The binder covered a patch of acylphosphatase from Lactobacillales made up of one exposed helix, the loops beside it and nearby strands, including the one at the C-terminus. The binder was a 94-residue minibinder that met this surface mainly with its second and third helices. All the structures and outcomes described here came from computation, and none was checked at the bench.

Target sequence: MRKKLVFHGKLSEGGVKYVAQRYAMQFHLTGVSSRGPEGTVVAEVQGNEDAIDQFKKKMAAGNQFFSVDKIDEETIPEIDEKMFRIG

Starting binder sequence: DELSEEEVYERLKEKLEKALEIVEKDDDDEIVKKVKRILEKMVQLFVRNEKQMNPRLKKIEMKLFKIGAVVENGKGKDLRKELKDLIEDILKLM

Predicted starting complex, target first:
Amino acid sequence: MRKKLVFHGKLSEGGVKYVAQRYAMQFHLTGVSSRGPEGTVVAEVQGNEDAIDQFKKKMAAGNQFFSVDKIDEETIPEIDEKMFRIG
Amino acid sequence: DELSEEEVYERLKEKLEKALEIVEKDDDDEIVKKVKRILEKMVQLFVRNEKQMNPRLKKIEMKLFKIGAVVENGKGKDLRKELKDLIEDILKLM
């Protein structure tokens, strides 16, 4: 399955696109992370539903440089891809 | 393929030294493009060697994410200086 996730919070200082890469790879997800509107980070992640749930939990936990207040979620069509990239 | 902790440091140092050369020699557009790619490879290195992660390597990883934030801002006035300072700070941890 593929999901579009929009992360809201304090996201400017933490390199959050690369944090998304780190966890997506850990959970064997393909997709892309990019900056979204109004200070958000958008991650499209594709793979196993349980892996997507683990990815969401890791991102929601934040770290000392960023925090996540809310995640908007939408199921979107799968695409043929082999890796997670930085948009 | 499992690397020893020492091998992880050697691979990180190699990539960081390459990034430093790019920061000193290339224009801003090429710096952003090439450093982004090197950072992506360093993130891969950490994921593949999760068993070797320790407090020192976790500190290095957090500083690498700060490089990501600088690259996202791209064509800022002091891109070169900010990247050089961050890369050198990380190399001092090794």
């Amino acid at each position: 399955m593929r999901k579009k996730l929009v992360f809201h919070g304090k996201l400017s200082e933490g390199g959050v696109k690369y944090v998304a890469q780190r966890y997506a790879m850990q959970f064997h997800l393909t997709g892309v992370s990019s900056r979204g509107p109004e200070g958000t980070v958008v991650a499209e992640v594709q793979g196993n539903e349980d892996a997507i749930d683990q990815f969401k939990k890791k991102m929601a936990a934040g770290n000392q440089f960023f925090s996540v207040d809310k995640i908007d979620e939408e199921t979107i069509p799968e695409i043929d891809e082999k890796m997670f990239r930085i948009g | 393929d499992e690397l020893s902790e020492e091998e992880v440091y050697e691979r990180l140092k190699e990539k960081l030294e390459k990034a430093l050369e790019i920061v000193e020699k290339d224009d801003d557009d090429e710096i952003v493009k090439k450093v982004k790619r090197i950072l992506e490879k360093m993130v891969q290195l950490f994921v593949r060697n999760e068993k070797q992660m320790n407090p020192r390597l976790k500190k290095i990883e957090m500083k690498l994410f700060k490089i990501g934030a600088v690259v996202e801002n791209g064509k800022g006035k002091d891109l070169r200086k900010e990247l050089k300072d961050l890369i050198e700070d990380i190399l001092k941890l090794m």

At the start, binder helix 2 lay along target Y18, Q21, R22 and M25 and reached I86 on the terminal strand. Helix 3 covered target Y18, V19 and R22, along with K17, R35 and the loops around E13 and Q64. Every edit below was to the binder, and each mutant was built on and compared with the current lead, initially the starting design.

The first mutant, E40N with E61K, ranked far worse. In helix 2, E40 had rested against target Q21 and I86 and made a backbone hydrogen bond to Q21, while E61 in helix 3 had formed a salt bridge with target R22. The mutant could not be placed reliably on the target, so its contacts were unknown. A lysine facing an arginine was a plausible liability, but its effect could not be separated from that of the shorter asparagine.

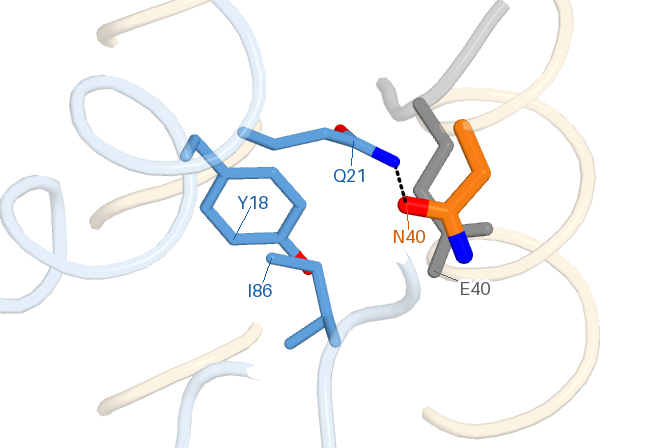
E40N is shown with target Y18, Q21 and I86, with the old side chain in gray, the new one in orange and target residues in blue. Here and below, any dashes link polar atoms that lie close in one sampled model; the text counts only contacts that most of the models share.

E40D with V71S was predicted to bind far worse. Aspartate, one carbon shorter than glutamate, hydrogen-bonded to target Q21 but no longer nestled against it or I86, and binder V43 also lost Q21. In helix 3, V71 had only grazed target Y18, and serine made no lasting contact. The lost packing around position 40 seemed the likelier cause.

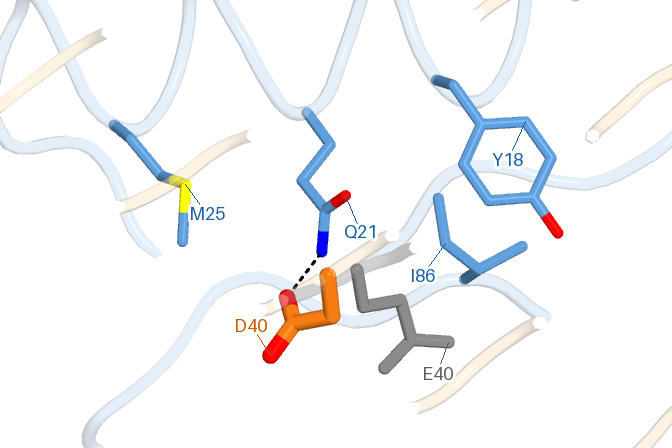
E40D is shown among target Y18, Q21, M25 and I86.

E40F on its own lowered predicted affinity. The ring lay against target Q21, M25 and M83, but the backbone hydrogen bond and the I86 contact were gone, and binder V43 shifted from target Q21 to M25. In this setting, the new hydrophobic contacts apparently did not repay what was lost.

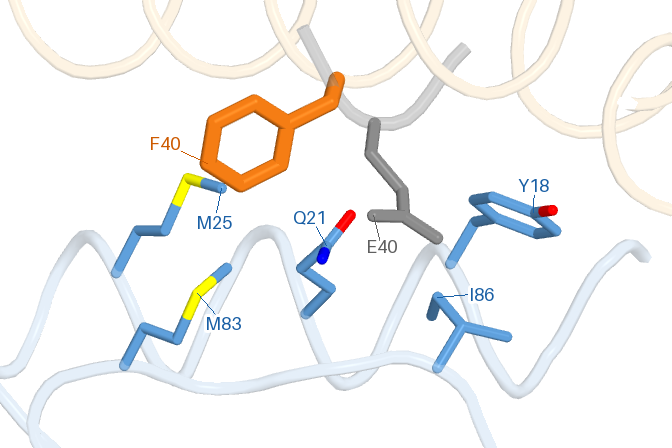
E40F is shown with target Y18, Q21, M25, M83 and I86.

Predicted binding was reduced for V47T with K66I. In helix 2, V47 had touched target R22 and M25, whereas the similarly sized but more polar threonine kept only M25. In helix 3, isoleucine leaned on the target's F65 just as lysine had. Either a hydroxyl in a mostly nonpolar contact or the loss of lysine's charge could have been responsible.

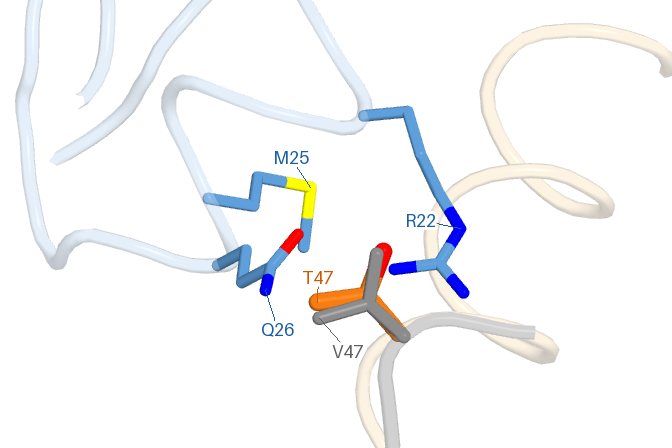
V47T is shown beside target R22, M25 and Q26.

The E50A and E72D mutant ranked better and became the current lead. Alanine removed the salt bridge between the binder's loop and target R22. In helix 3, D72 kept the packing and salt bridge with target K17 but dropped the bridge to R35. Elsewhere, binder E40 gained a hydrogen bond to the backbone of target I86. Losing salt bridges did not explain an improvement, though it suggested that these ones were dispensable.

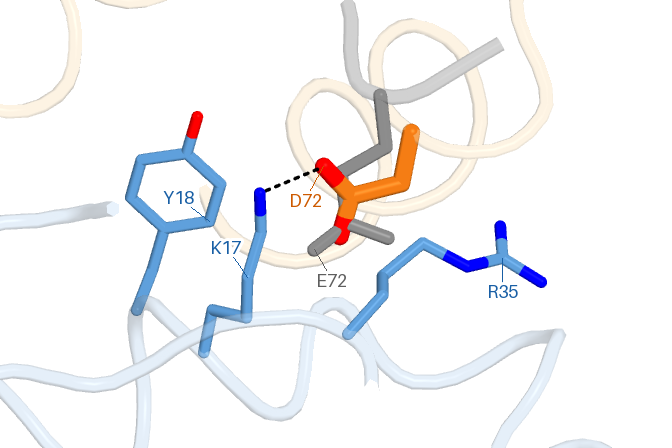
E72D is shown with target K17, Y18 and R35.

With K36E and E61F, predicted binding was essentially unchanged, and the current lead stayed. K36 in helix 2 had touched target I86 and hydrogen-bonded to the G87 backbone, but sat near the like charge of target K17. Glutamate turned that into a salt bridge, kept I86, and added packing and a hydrogen bond with target Y18. Meanwhile, F61 gave up the R22 salt bridge and found no stable partner. A gain at one site may have offset a loss at the other.

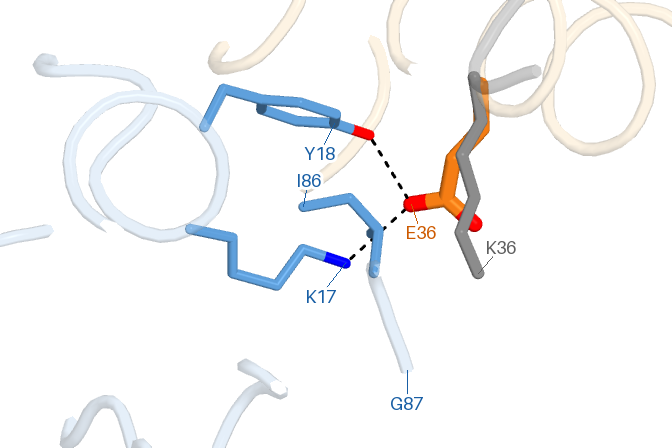
K36E is shown among target K17, Y18, I86 and G87.

L39T with F65Y also ranked about the same and was not kept. Threonine in helix 2 still met target Y18, as leucine had. Tyrosine in helix 3 retained target Y18 and V19 but lost R22, and binder E61 no longer lay against that arginine either. These modest changes in size and polarity seemed tolerable together.

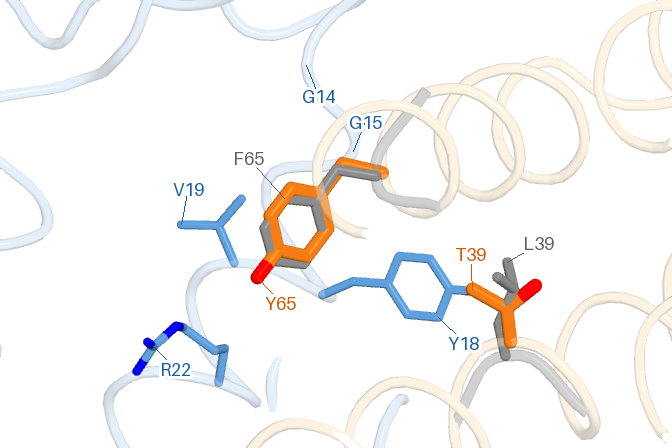
F65Y and L39T are shown with target G14, G15, Y18, V19 and R22.

D28P with D72E was predicted to bind worse. Position 28 in helix 2 had no lasting target contact before or after, and the restored glutamate at 72 made the same packing and salt bridge with target K17 as aspartate. The contacts did not explain the drop. Proline may have disturbed the helix, or the shorter acid may have fitted better.

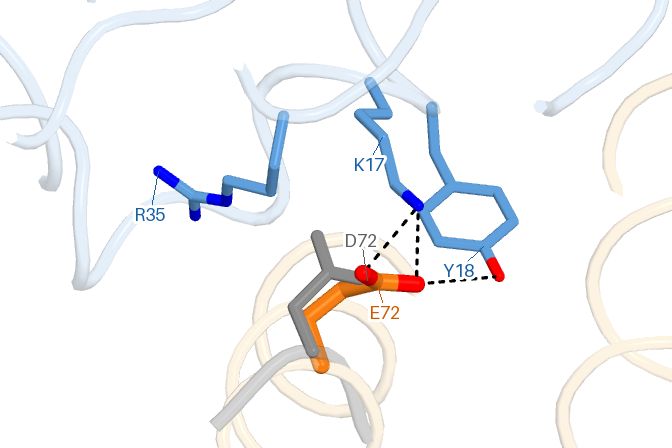
D72E is shown next to target K17, Y18 and R35.

Predicted affinity was much lower for E40D with N73Q. Aspartate hydrogen-bonded to target Q21 but lost glutamate's packing and hydrogen bond with I86, and binder K36 came off I86 too. Position 73 in helix 3 only brushed target S12 in either form. This again suggested that a short side chain at 40 could not reach the terminal strand.

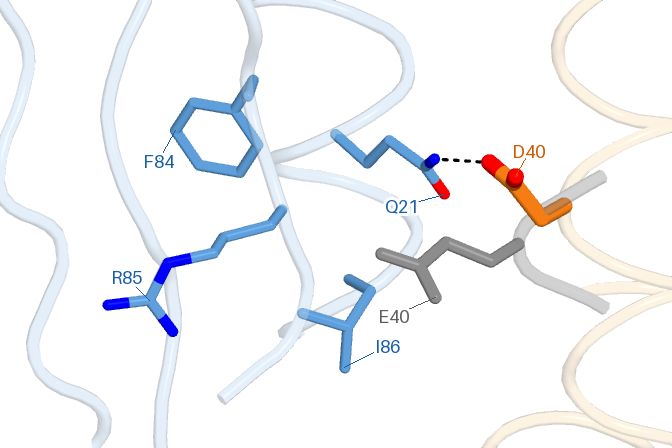
E40D is shown with target Q21, F84, R85 and I86.

V43Y with A69W ranked far worse. Valine in helix 2 had sat against target Q21 and R22, whereas tyrosine spread over Y18, R22 and M25. In helix 3, tryptophan kept alanine's contact with target E13, added G15 and hydrogen-bonded to the S12 backbone. Other contacts appeared too, but binder E40 lost its hydrogen bonds to target Q21 and I86, and binder K36 lost I86. The bulky rings probably pushed the binder out of its earlier seat.

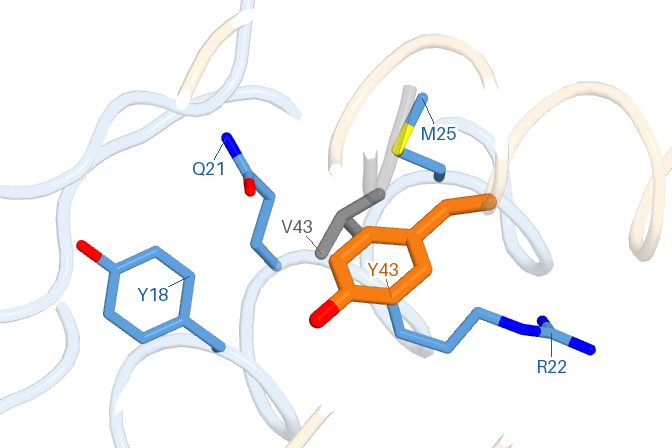
V43Y is shown among target Y18, Q21, R22 and M25.

Predicted binding improved with V43I and V47A, and this mutant became the current lead. Both helix 2 positions kept their target partners, Q21 and R22 for I43, and R22 and M25 for A47. Binder A50 now reached target Q26 and binder K66 hydrogen-bonded to the backbone of target E13, although E40 lost its hydrogen bond to I86. Adding bulk at 43 while trimming it one turn along may have let the helix settle more snugly, but neither edit was tried alone.

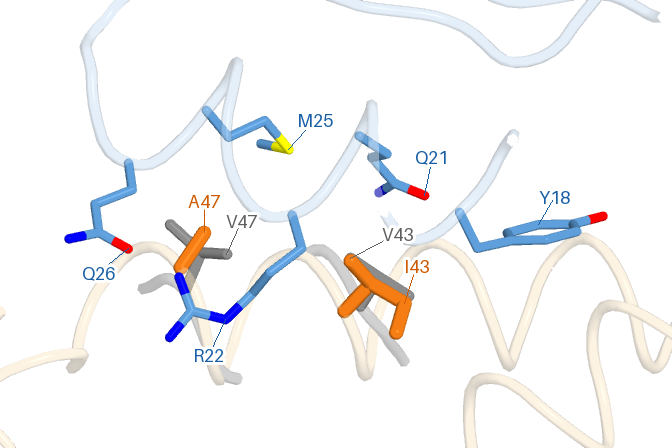
V47A and V43I are shown with target Y18, Q21, R22, M25 and Q26.

L39Q with E40D was predicted to bind far worse. Glutamine kept leucine's contact with target Y18, but aspartate merely skimmed Y18 and Q21, without glutamate's backbone hydrogen bond or I86 contact. Binder A47 also lost target R22, and binder K66 lost its hydrogen bond and salt bridge to target E13, suggesting that the disturbance had spread across the interface.

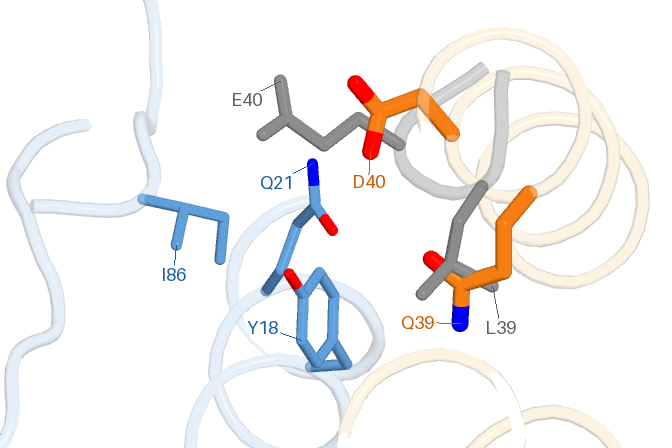
E40D and L39Q are shown beside target Y18, Q21 and I86.

E40D with E61F sharply reduced predicted binding. These edits shortened the side chain that had reached target I86 and removed the acid paired with target R22, and no dependable bound arrangement emerged. E61F had been tolerated alongside K36E, whereas every mutant carrying E40D had fared very poorly, so the aspartate was the stronger suspect.

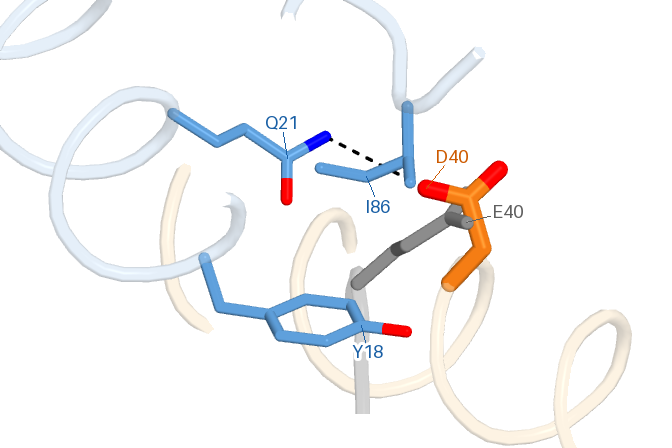
E40D is shown with target Y18, Q21 and I86.

E40F alone, now on the current lead, ranked better and was carried forward. Phenylalanine preserved the backbone hydrogen bond to target Q21 and the I86 contact, and also settled against Q21, M25 and F84. In the starting design, the same edit had sacrificed that bond and I86. The intervening changes, perhaps especially nearby I43 and A47, apparently let the ring fill the space between the target's helix and strand without that cost.

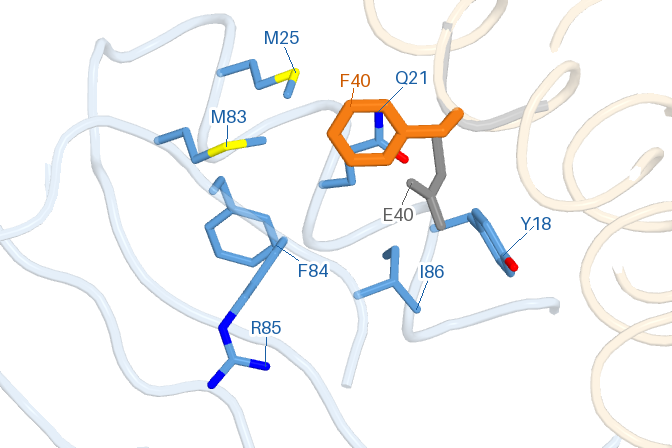
E40F is shown among target Y18, Q21, M25, M83, F84, R85 and I86.

F40M with K66L gave much lower predicted affinity. Methionine kept target Q21, including the hydrogen bond, and I86, but exchanged M25 and F84 for Y18. Leucine still touched the target's F65 but could not make lysine's salt bridge to target E13, and the hydrogen bond there went too. Either loss could have mattered, and new packing by binder K36 and V71 did not compensate.

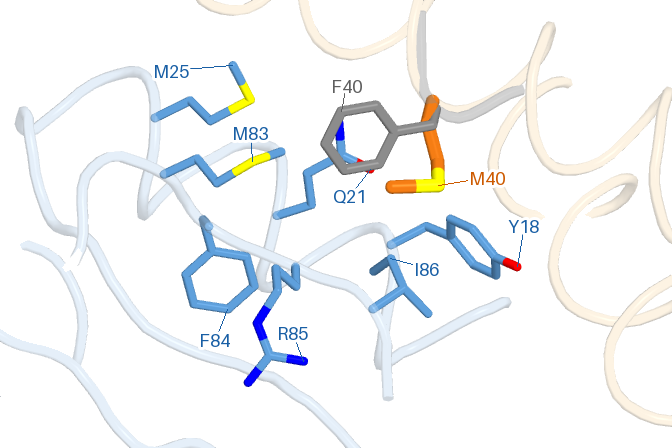
F40M is shown with target Y18, Q21, M25, M83, F84, R85 and I86.

F65W in helix 3 ranked far worse. Tryptophan touched the same target residues as phenylalanine, namely Y18, V19 and R22. However, binder F40 lost its hydrogen bond to Q21 and its I86 contact, and A47 lost R22, while binder I43 and D72 picked up Y18. The larger ring probably acted as a wedge that displaced helix 2.

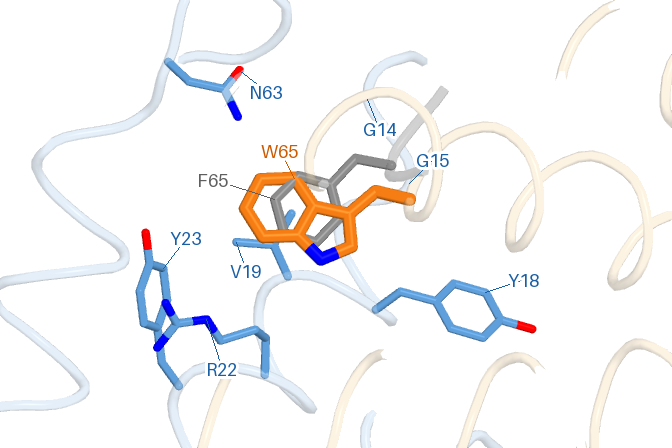
F65W is shown among target G14, G15, Y18, V19, R22, Y23 and N63.

The best design overall carried E40F, V43I, V47A, E50A and E72D. It ranked far better than the start, and its interface was predicted with confidence.

Final binder sequence: DELSEEEVYERLKEKLEKALEIVEKDDDDEIVKKVKRILFKMIQLFARNAKQMNPRLKKIEMKLFKIGAVVDNGKGKDLRKELKDLIEDILKLM

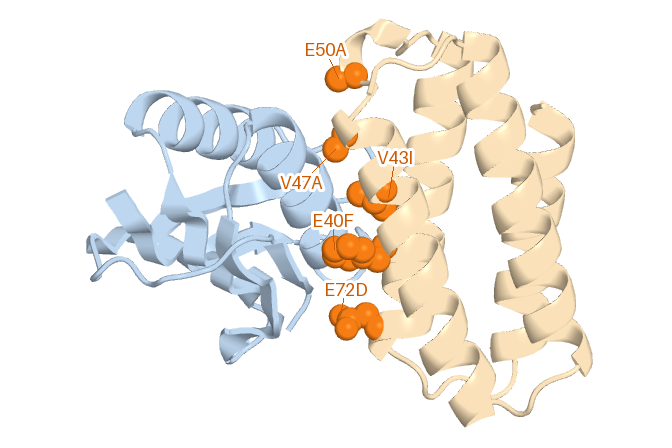
The whole final complex is shown with the target in pale blue, the binder in pale orange and the side chains that differ from the start as orange spheres.

For this target, the predictions favored a close-fitting hydrophobic core over the helix from Y18 to Q26, extending to F84 and I86. Binder position 40 needed reach, and phenylalanine did best there, but only after other edits were in place. The rest of that core was isoleucine at 43, alanines at 47 and 50, leucine at 39 against target Y18, and phenylalanine at 65 over target Y18, V19 and R22, where tyrosine also seemed acceptable.

Around the rim, the favored design paired binder E61 with target R22, K66 with target E13, and D72 with target K17 and R35, though the individual worth of these charges was not isolated. The predictions argued against tryptophan at 65 and, from paired edits only, against short polar residues at 40, large aromatics at 43 and 69 together, and hydrophobic replacements for K66. Extra contacts generally did not help when they came at the expense of the hold on target Q21 and I86.